The starting design is an 82-residue minibinder, modelled with its second and third helices against a reverse transcriptase zinc-binding domain-containing protein from Rhizopus. Every structure and binding effect here is computed rather than measured.

Target sequence: MFSFNPNSQITNISPNNWKAFINSPMHHIPRNVWYRLLHKKLSTRANLHRIIPAKVDDDYCQLCKLPETEQHMLFTCIQKQDLWNAAFKKYLSNPKDPNCSSIFEDLSTLRLSKYYILHYHDKFTIYGFFATVIRFIWKAHWQQFFEQTPVVDEIVLNQIQKELLKLSAYNSLC

Starting binder: SKEKKKKALDLIIEILIKLGVDKEEIEENLDKIPFAAELYLLYKEGEADIDIVEDFFDYLDSDAKDYSMAEVFDEVFDELEN

Structure prediction before any mutation:
Amino acid sequence: MFSFNPNSQITNISPNNWKAFINSPMHHIPRNVWYRLLHKKLSTRANLHRIIPAKVDDDYCQLCKLPETEQHMLFTCIQKQDLWNAAFKKYLSNPKDPNCSSIFEDLSTLRLSKYYILHYHDKFTIYGFFATVIRFIWKAHWQQFFEQTPVVDEIVLNQIQKELLKLSAYNSLC
Amino acid sequence: SKEKKKKALDLIIEILIKLGVDKEEIEENLDKIPFAAELYLLYKEGEADIDIVEDFFDYLDSDAKDYSMAEVFDEVFDELEN
């Protein structure tokens, strides 16, 4: 379990947005992943190449052949863009076609007020939505890393749907 | 060291068998377990940040199951230090 330190390396997050992040219900794994994103501590290929070069021999995304930054790893890789686009289309009112660089910036600064959930579907929060999409995109990234097979979008989107239904059911009881 | 990595790996596998994990499941994940062990040893030797290790252990523990790989690794390395 990581220790929370809101002031360690991040200066562009308002106290209210920190409180919203901390207090929003979400699964502990995407909470940890999102927290590592905020502190630039995800296990990107660049980070793994630096510390275990015998097993990870370069910095480049295995699919896109571009440097694997955190932005690329979870957002701007073509595979990840397709997943974000599908999730936004299904669960958010606008924008219809999200800019994944903007999603990265908004999640890295916790500036989420411009995102609106379709009310007909959902009792989950916008933090719950983003945590859930992060969770399964991040999990798919690691599965591809070890299995070296393409991630099947339908499988990932189904995992997202099942988890969002659980979050909606839980929040309806509260 | 290679000797410490092998002792750690053998202990991890032994604990998983003792916990009742299917041998086929252990064998299907043989590359994940040594990769995790190497990251954990680098962390214990001060060569890797804890966050990078936790990212991978969160992945190992991301599936529903009766045990935590992070807890298995902690137990193994506590035993190796004694």

On helix 3, binder Asp55 and Asp58 pair with target Arg36, and binder Asp63 with target Lys139. Binder Phe56 and Tyr59 cover an aromatic patch around target Trp142 and Phe146. Helix 2 contributes Phe35, which lies against target Leu48, Ile52, Lys55, Phe145 and Phe146. Substitutions always refer to the binder, and the starting design is the first running best.

## Step 1: Position 52

Glutamine in place of Ile52 shifts predicted binding very unfavorably. The isoleucine rests against target Ser43, Asn47 and Ile51, with a backbone hydrogen bond to Ser43. The variant has no reliable pose, so its contacts are unknown.

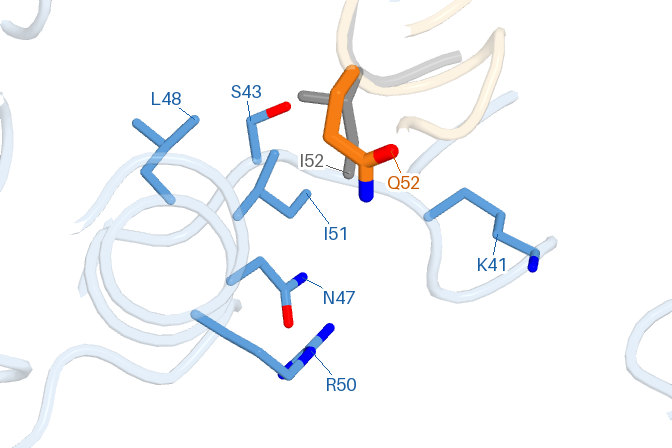
Glutamine in place of Ile52 near target Ser43, Asn47 and Ile51, with the old side chain gray, the new one orange and target residues blue. Dashes in these pictures mark polar contacts in a single prediction; the discussion ignores those that don't recur across predictions.

## Step 2: Positions 51 and 59

Glutamate in place of Asp51, with valine in place of Tyr59, is a step backward in predicted binding. Glutamate still touches target Lys41, but valine gives up tyrosine's contacts with target Trp138, Lys139, Trp142, Gln143 and Phe146. Losing the ring is the likelier cause, though the pair cannot be separated.

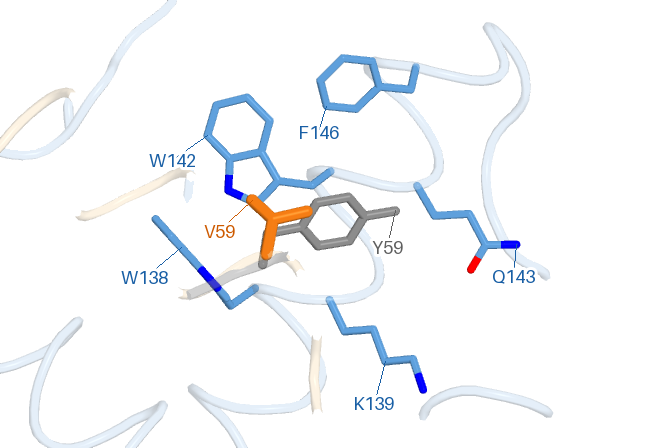
Valine in place of Tyr59, with target Trp138, Trp142 and Phe146.

## Step 3: Positions 54 and 56

With valine in place of Glu54 and threonine in place of Phe56, the running best remains by far the better predicted binder. Glutamate only grazes the target, whereas phenylalanine lies against target Trp142 and Phe146. Small, polar threonine may suit those rings poorly, but no dependable pose emerges to check this.

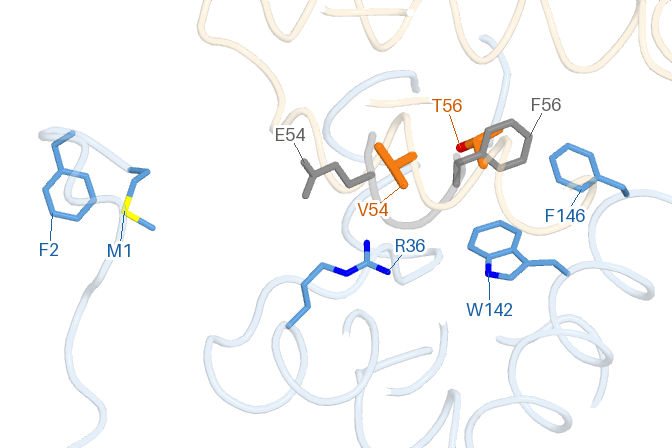
Valine in place of Glu54 and threonine in place of Phe56, with target Arg36, Trp142 and Phe146.

## Step 4: Position 54

With serine in place of Glu54, the modelled interaction gains strength, and this becomes the running best. Glutamate brushes target Met1, Phe2 and Arg36; serine brushes only Arg36. Binder Phe35 picks up target Val56, and binder Ile52 trades target Ile51 for Lys41, so the benefit may be indirect.

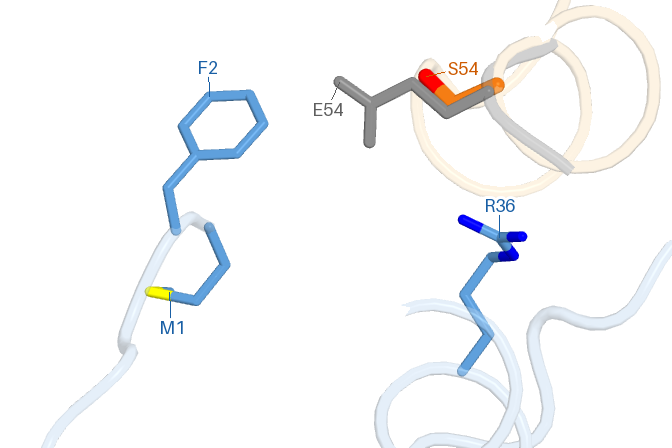
Serine in place of Glu54, with target Met1, Phe2 and Arg36.

## Step 5: Position 56

Leucine in place of Phe56 moves predicted binding sharply downward. Both side chains meet target Trp142 and Phe146, so the local contacts don't explain it. Among other shifts, binder Leu42 leaves target Ile52, and binder Asp55 leaves target Leu42.

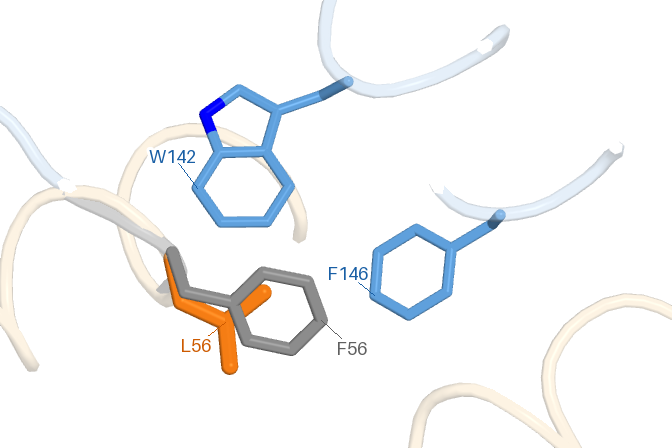
Leucine in place of Phe56, with target Trp142 and Phe146.

## Step 6: Position 52

Glutamine in place of Ile52, now alongside binder Ser54, is a large setback in predicted binding. Here isoleucine touches target Lys41, Ser43 and Asn47. The variant again cannot be placed with confidence.

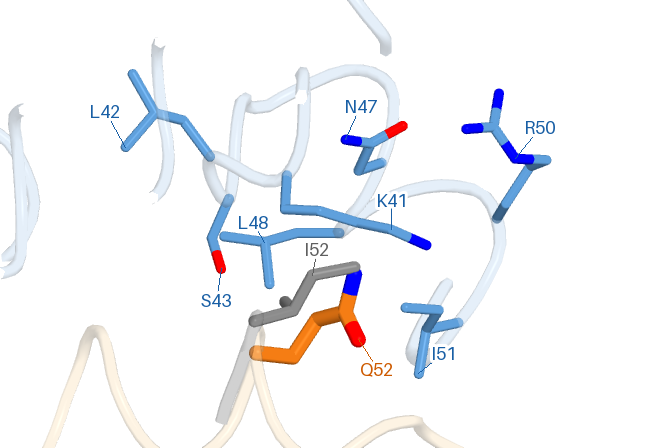
Glutamine in place of Ile52, with target Lys41, Ser43 and Asn47.

## Step 7: Positions 31 and 51

If asparagine goes in place of Asp31 and tyrosine in place of Asp51, the running best is roughly matched in predicted binding. Position 31 still only skims target Phe146. Tyrosine keeps aspartate's contacts with target Arg36 and Lys41 and adds target Tyr35, without evident benefit. Neither substitution is kept.

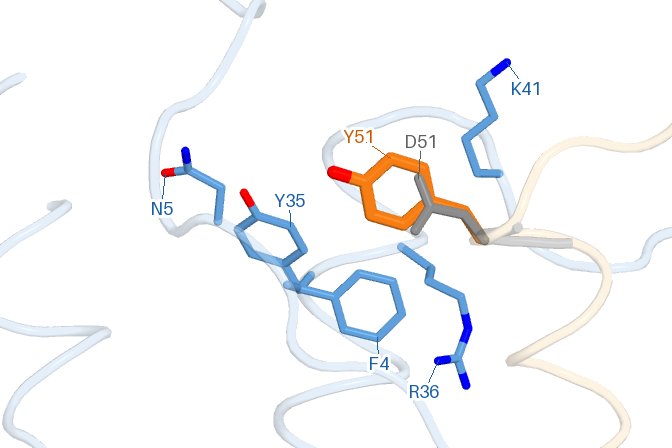
Tyrosine in place of Asp51, with target Tyr35, Arg36 and Lys41.

## Step 8: Positions 39 and 47

With tyrosine in place of Leu39 and serine in place of Glu47, the computed interaction loses much of its strength. Leucine sits against target Ile52, while glutamate hardly reaches target Ile51. Crowding by tyrosine is plausible, but there is no trustworthy pose, and either substitution could be responsible.

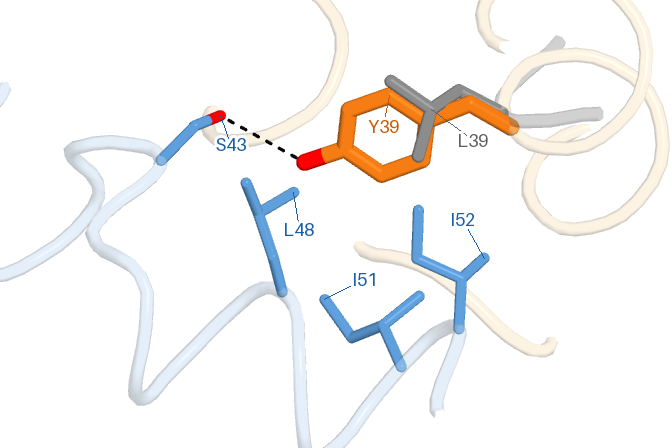
Tyrosine in place of Leu39, with target Leu48, Ile51 and Ile52.

## Step 9: Position 49

Proline in place of Asp49 makes predicted binding far worse and leaves the pose unresolved. This loop aspartate forms a salt bridge with target Lys41. Proline removes the charge and restricts the backbone, and either could matter.

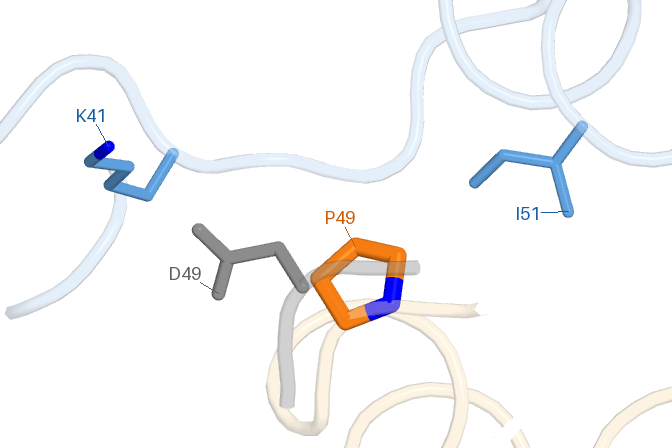
Proline in place of Asp49, with target Lys41 and Ile51.

## Step 10: Positions 42 and 63

Alanine in place of Leu42, with glutamate in place of Asp63, improves predicted binding, and both carry forward. Leucine leans on target Ile52, whereas alanine just grazes it and target Ile51. Glutamate preserves the salt bridge to target Lys139. Binder Phe35, Leu39 and Ala48 gain contacts with target Ile52, Leu48 and Ile51, respectively. Alanine may let its neighbours settle closer, though neither substitution is tested alone.

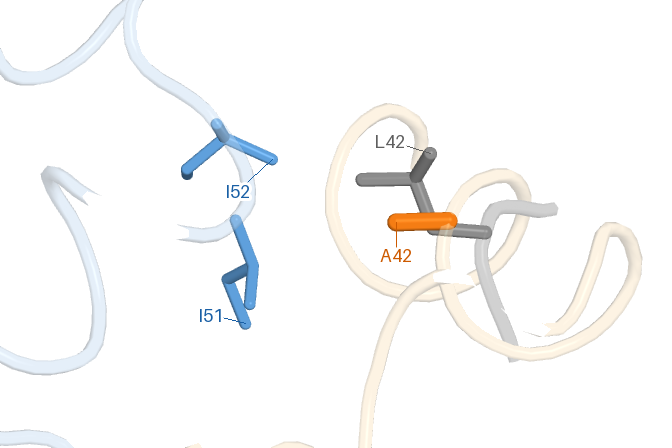
Alanine in place of Leu42, with target Ile51 and Ile52.

## Step 11: Position 52

If glutamine goes in place of Ile52 now, the running best remains the better predicted binder. The backbone hydrogen bond to target Ser43 and the contact with target Ile51 survive. Packing against target Lys41, Ser43 and Asn47 disappears with nothing in exchange, which probably explains the loss.

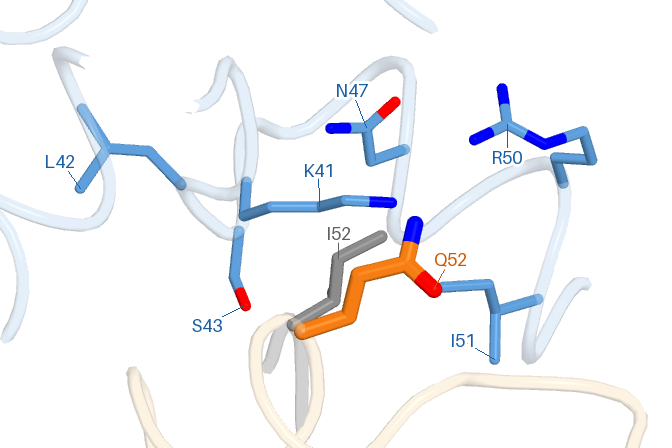
Glutamine in place of Ile52, with target Lys41, Ser43, Asn47 and Ile51.

## Step 12: Position 81

With aspartate in place of Glu81, the modelled interaction keeps about the same strength. Neither residue makes lasting contact with the target from helix 4, and the running best stands.

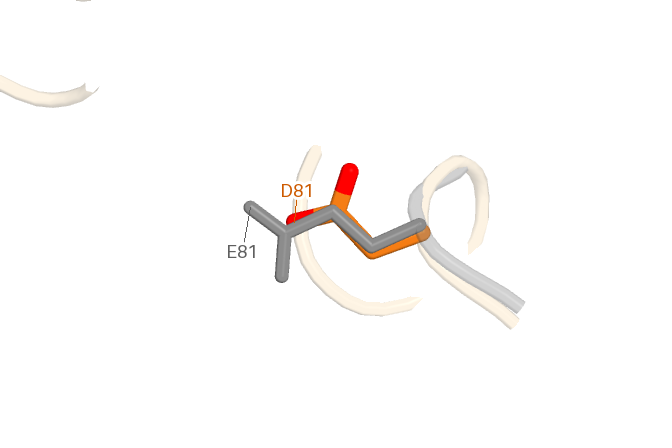
Aspartate in place of Glu81, with no target residue close enough to draw.

## Step 13: Position 52

Aspartate in place of Ile52 leaves predicted binding about where it was, and is not kept. Like glutamine, it retains the backbone bond to target Ser43 and packs only against target Ile51. However, it adds a hydrogen bond to target Asn47 and a salt bridge to target Arg50, which plausibly repay the lost packing.

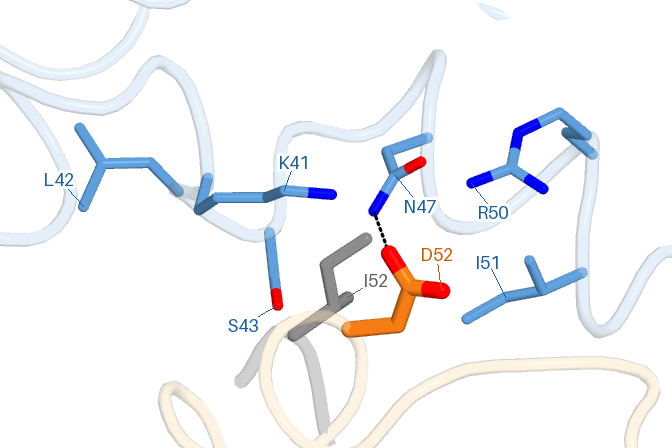
Aspartate in place of Ile52, with target Ser43, Asn47, Arg50 and Ile51.

## Step 14: Position 42

Phenylalanine in place of Ala42 is a long step backward in predicted binding. The ring presses on target Ile51 and Ile52, which alanine scarcely reaches. More contact need not mean a better fit: bulk here may hinder the seating of helix 2.

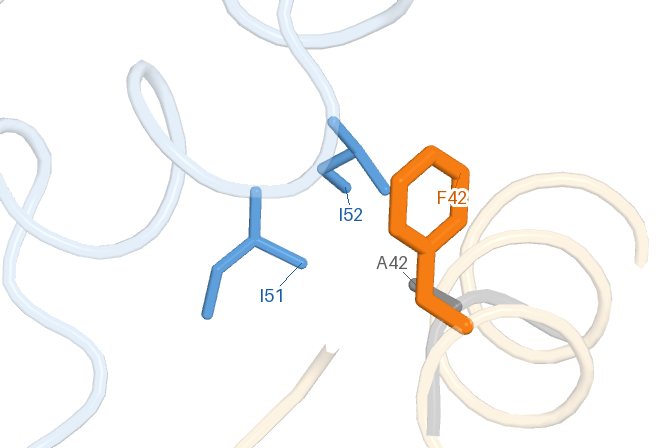
Phenylalanine in place of Ala42, with target Ile51 and Ile52.

## Step 15: Positions 39 and 52

With phenylalanine in place of Leu39 and arginine in place of Ile52, the running best stays far ahead in predicted binding. No credible pose emerges. Phenylalanine may crowd leucine's site against target Leu48 and Ile52, while arginine may be repelled by target Lys41 and Arg50 around isoleucine's site.

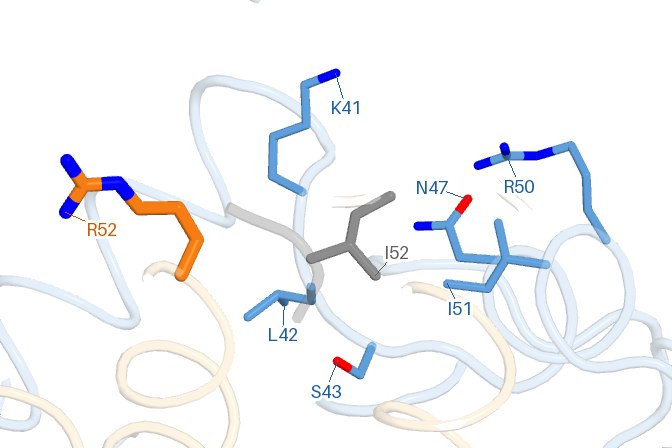
Arginine in place of Ile52, laid onto the earlier design's pose, with target Lys41, Asn47 and Arg50.

## Step 16: Position 56

With leucine in place of Phe56, the modelled interaction gains strength, giving a new running best. Leucine retains the contacts with target Trp142 and Phe146. Binder Tyr59 gains target Phe146 and binder Asp51 gains target Arg36, while binder Phe35 loses target Leu48. The same substitution fares far worse in step 5. Only binder Ala42 and Glu63 distinguish the backgrounds, so its effect appears to depend on one or both.

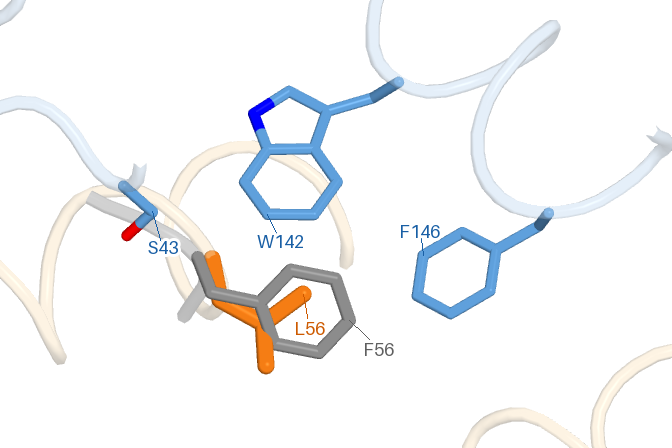
Leucine in place of Phe56, beside target Trp142 and Phe146.

## Step 17: Position 31

Asparagine in place of Asp31 leaves predicted binding essentially unchanged, and is not kept. Aspartate has no stable contact and asparagine only brushes target Phe146, consistent with a peripheral position.

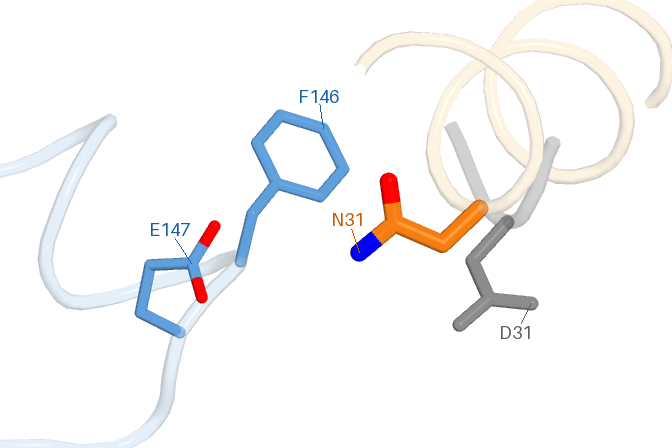
Asparagine in place of Asp31, with target Phe146 and Glu147.

## Step 18: Positions 38 and 56

Aspartate in place of Glu38, with glutamine in place of Leu56, is a major loss in predicted binding. Aspartate gains a salt bridge to target Lys55 but loses target Ile52. Glutamine still meets target Trp142 and Phe146, where a polar amide is probably less welcome. The pose shifts, and binder Asp49, Asp51 and Ile52 stop packing against target Lys41. Either substitution could contribute.

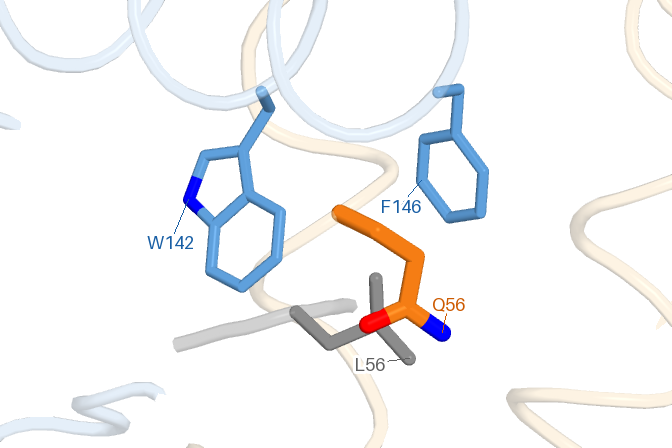
Glutamine in place of Leu56, with target Trp142 and Phe146.

## What the target wants

The overall best comes from step 16 and is predicted to bind far better than the start. It has alanine in place of Leu42, serine in place of Glu54, leucine in place of Phe56 and glutamate in place of Asp63.

Final binder: SKEKKKKALDLIIEILIKLGVDKEEIEENLDKIPFAAELYLAYKEGEADIDIVSDLFDYLDSEAKDYSMAEVFDEVFDELEN

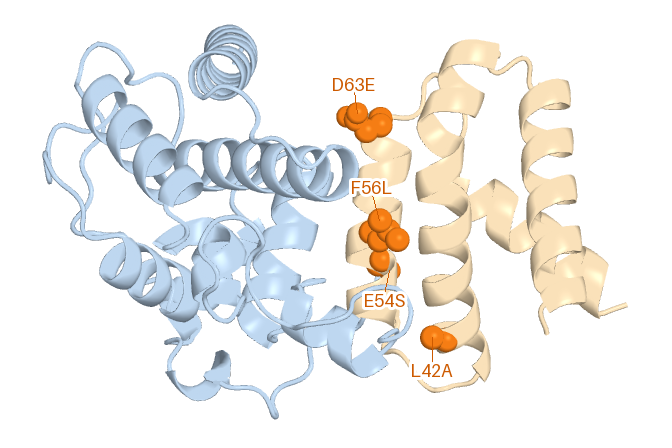
The final complex, with the target pale blue, the binder pale orange and side chains that differ from the start as orange spheres.

The predictions favor acidic side chains facing the target's positive charges: binder Asp49 at target Lys41, binder Asp55 and Asp58 at target Arg36, and binder Glu63 at target Lys139. They also favor nonpolar cover, with binder Phe35 and Leu39 around target Ile52, and binder Leu56 and Tyr59 on target Trp142 and Phe146. The case for binder Phe35, Asp55 and Asp58 rests on contacts alone, since none is varied.

On the binder, small residues are favored at 42 and 54, and position 52 accepts either isoleucine's packing or aspartate's polar bonds. Leucine beats phenylalanine at 56 only alongside Ala42 and Glu63. The predictions argue against glutamine at 52, proline at 49 and phenylalanine at 42. Less certainly, because they come in paired substitutions, they disfavor aromatic rings at 39, arginine at 52, polar residues at 56 and valine at 59.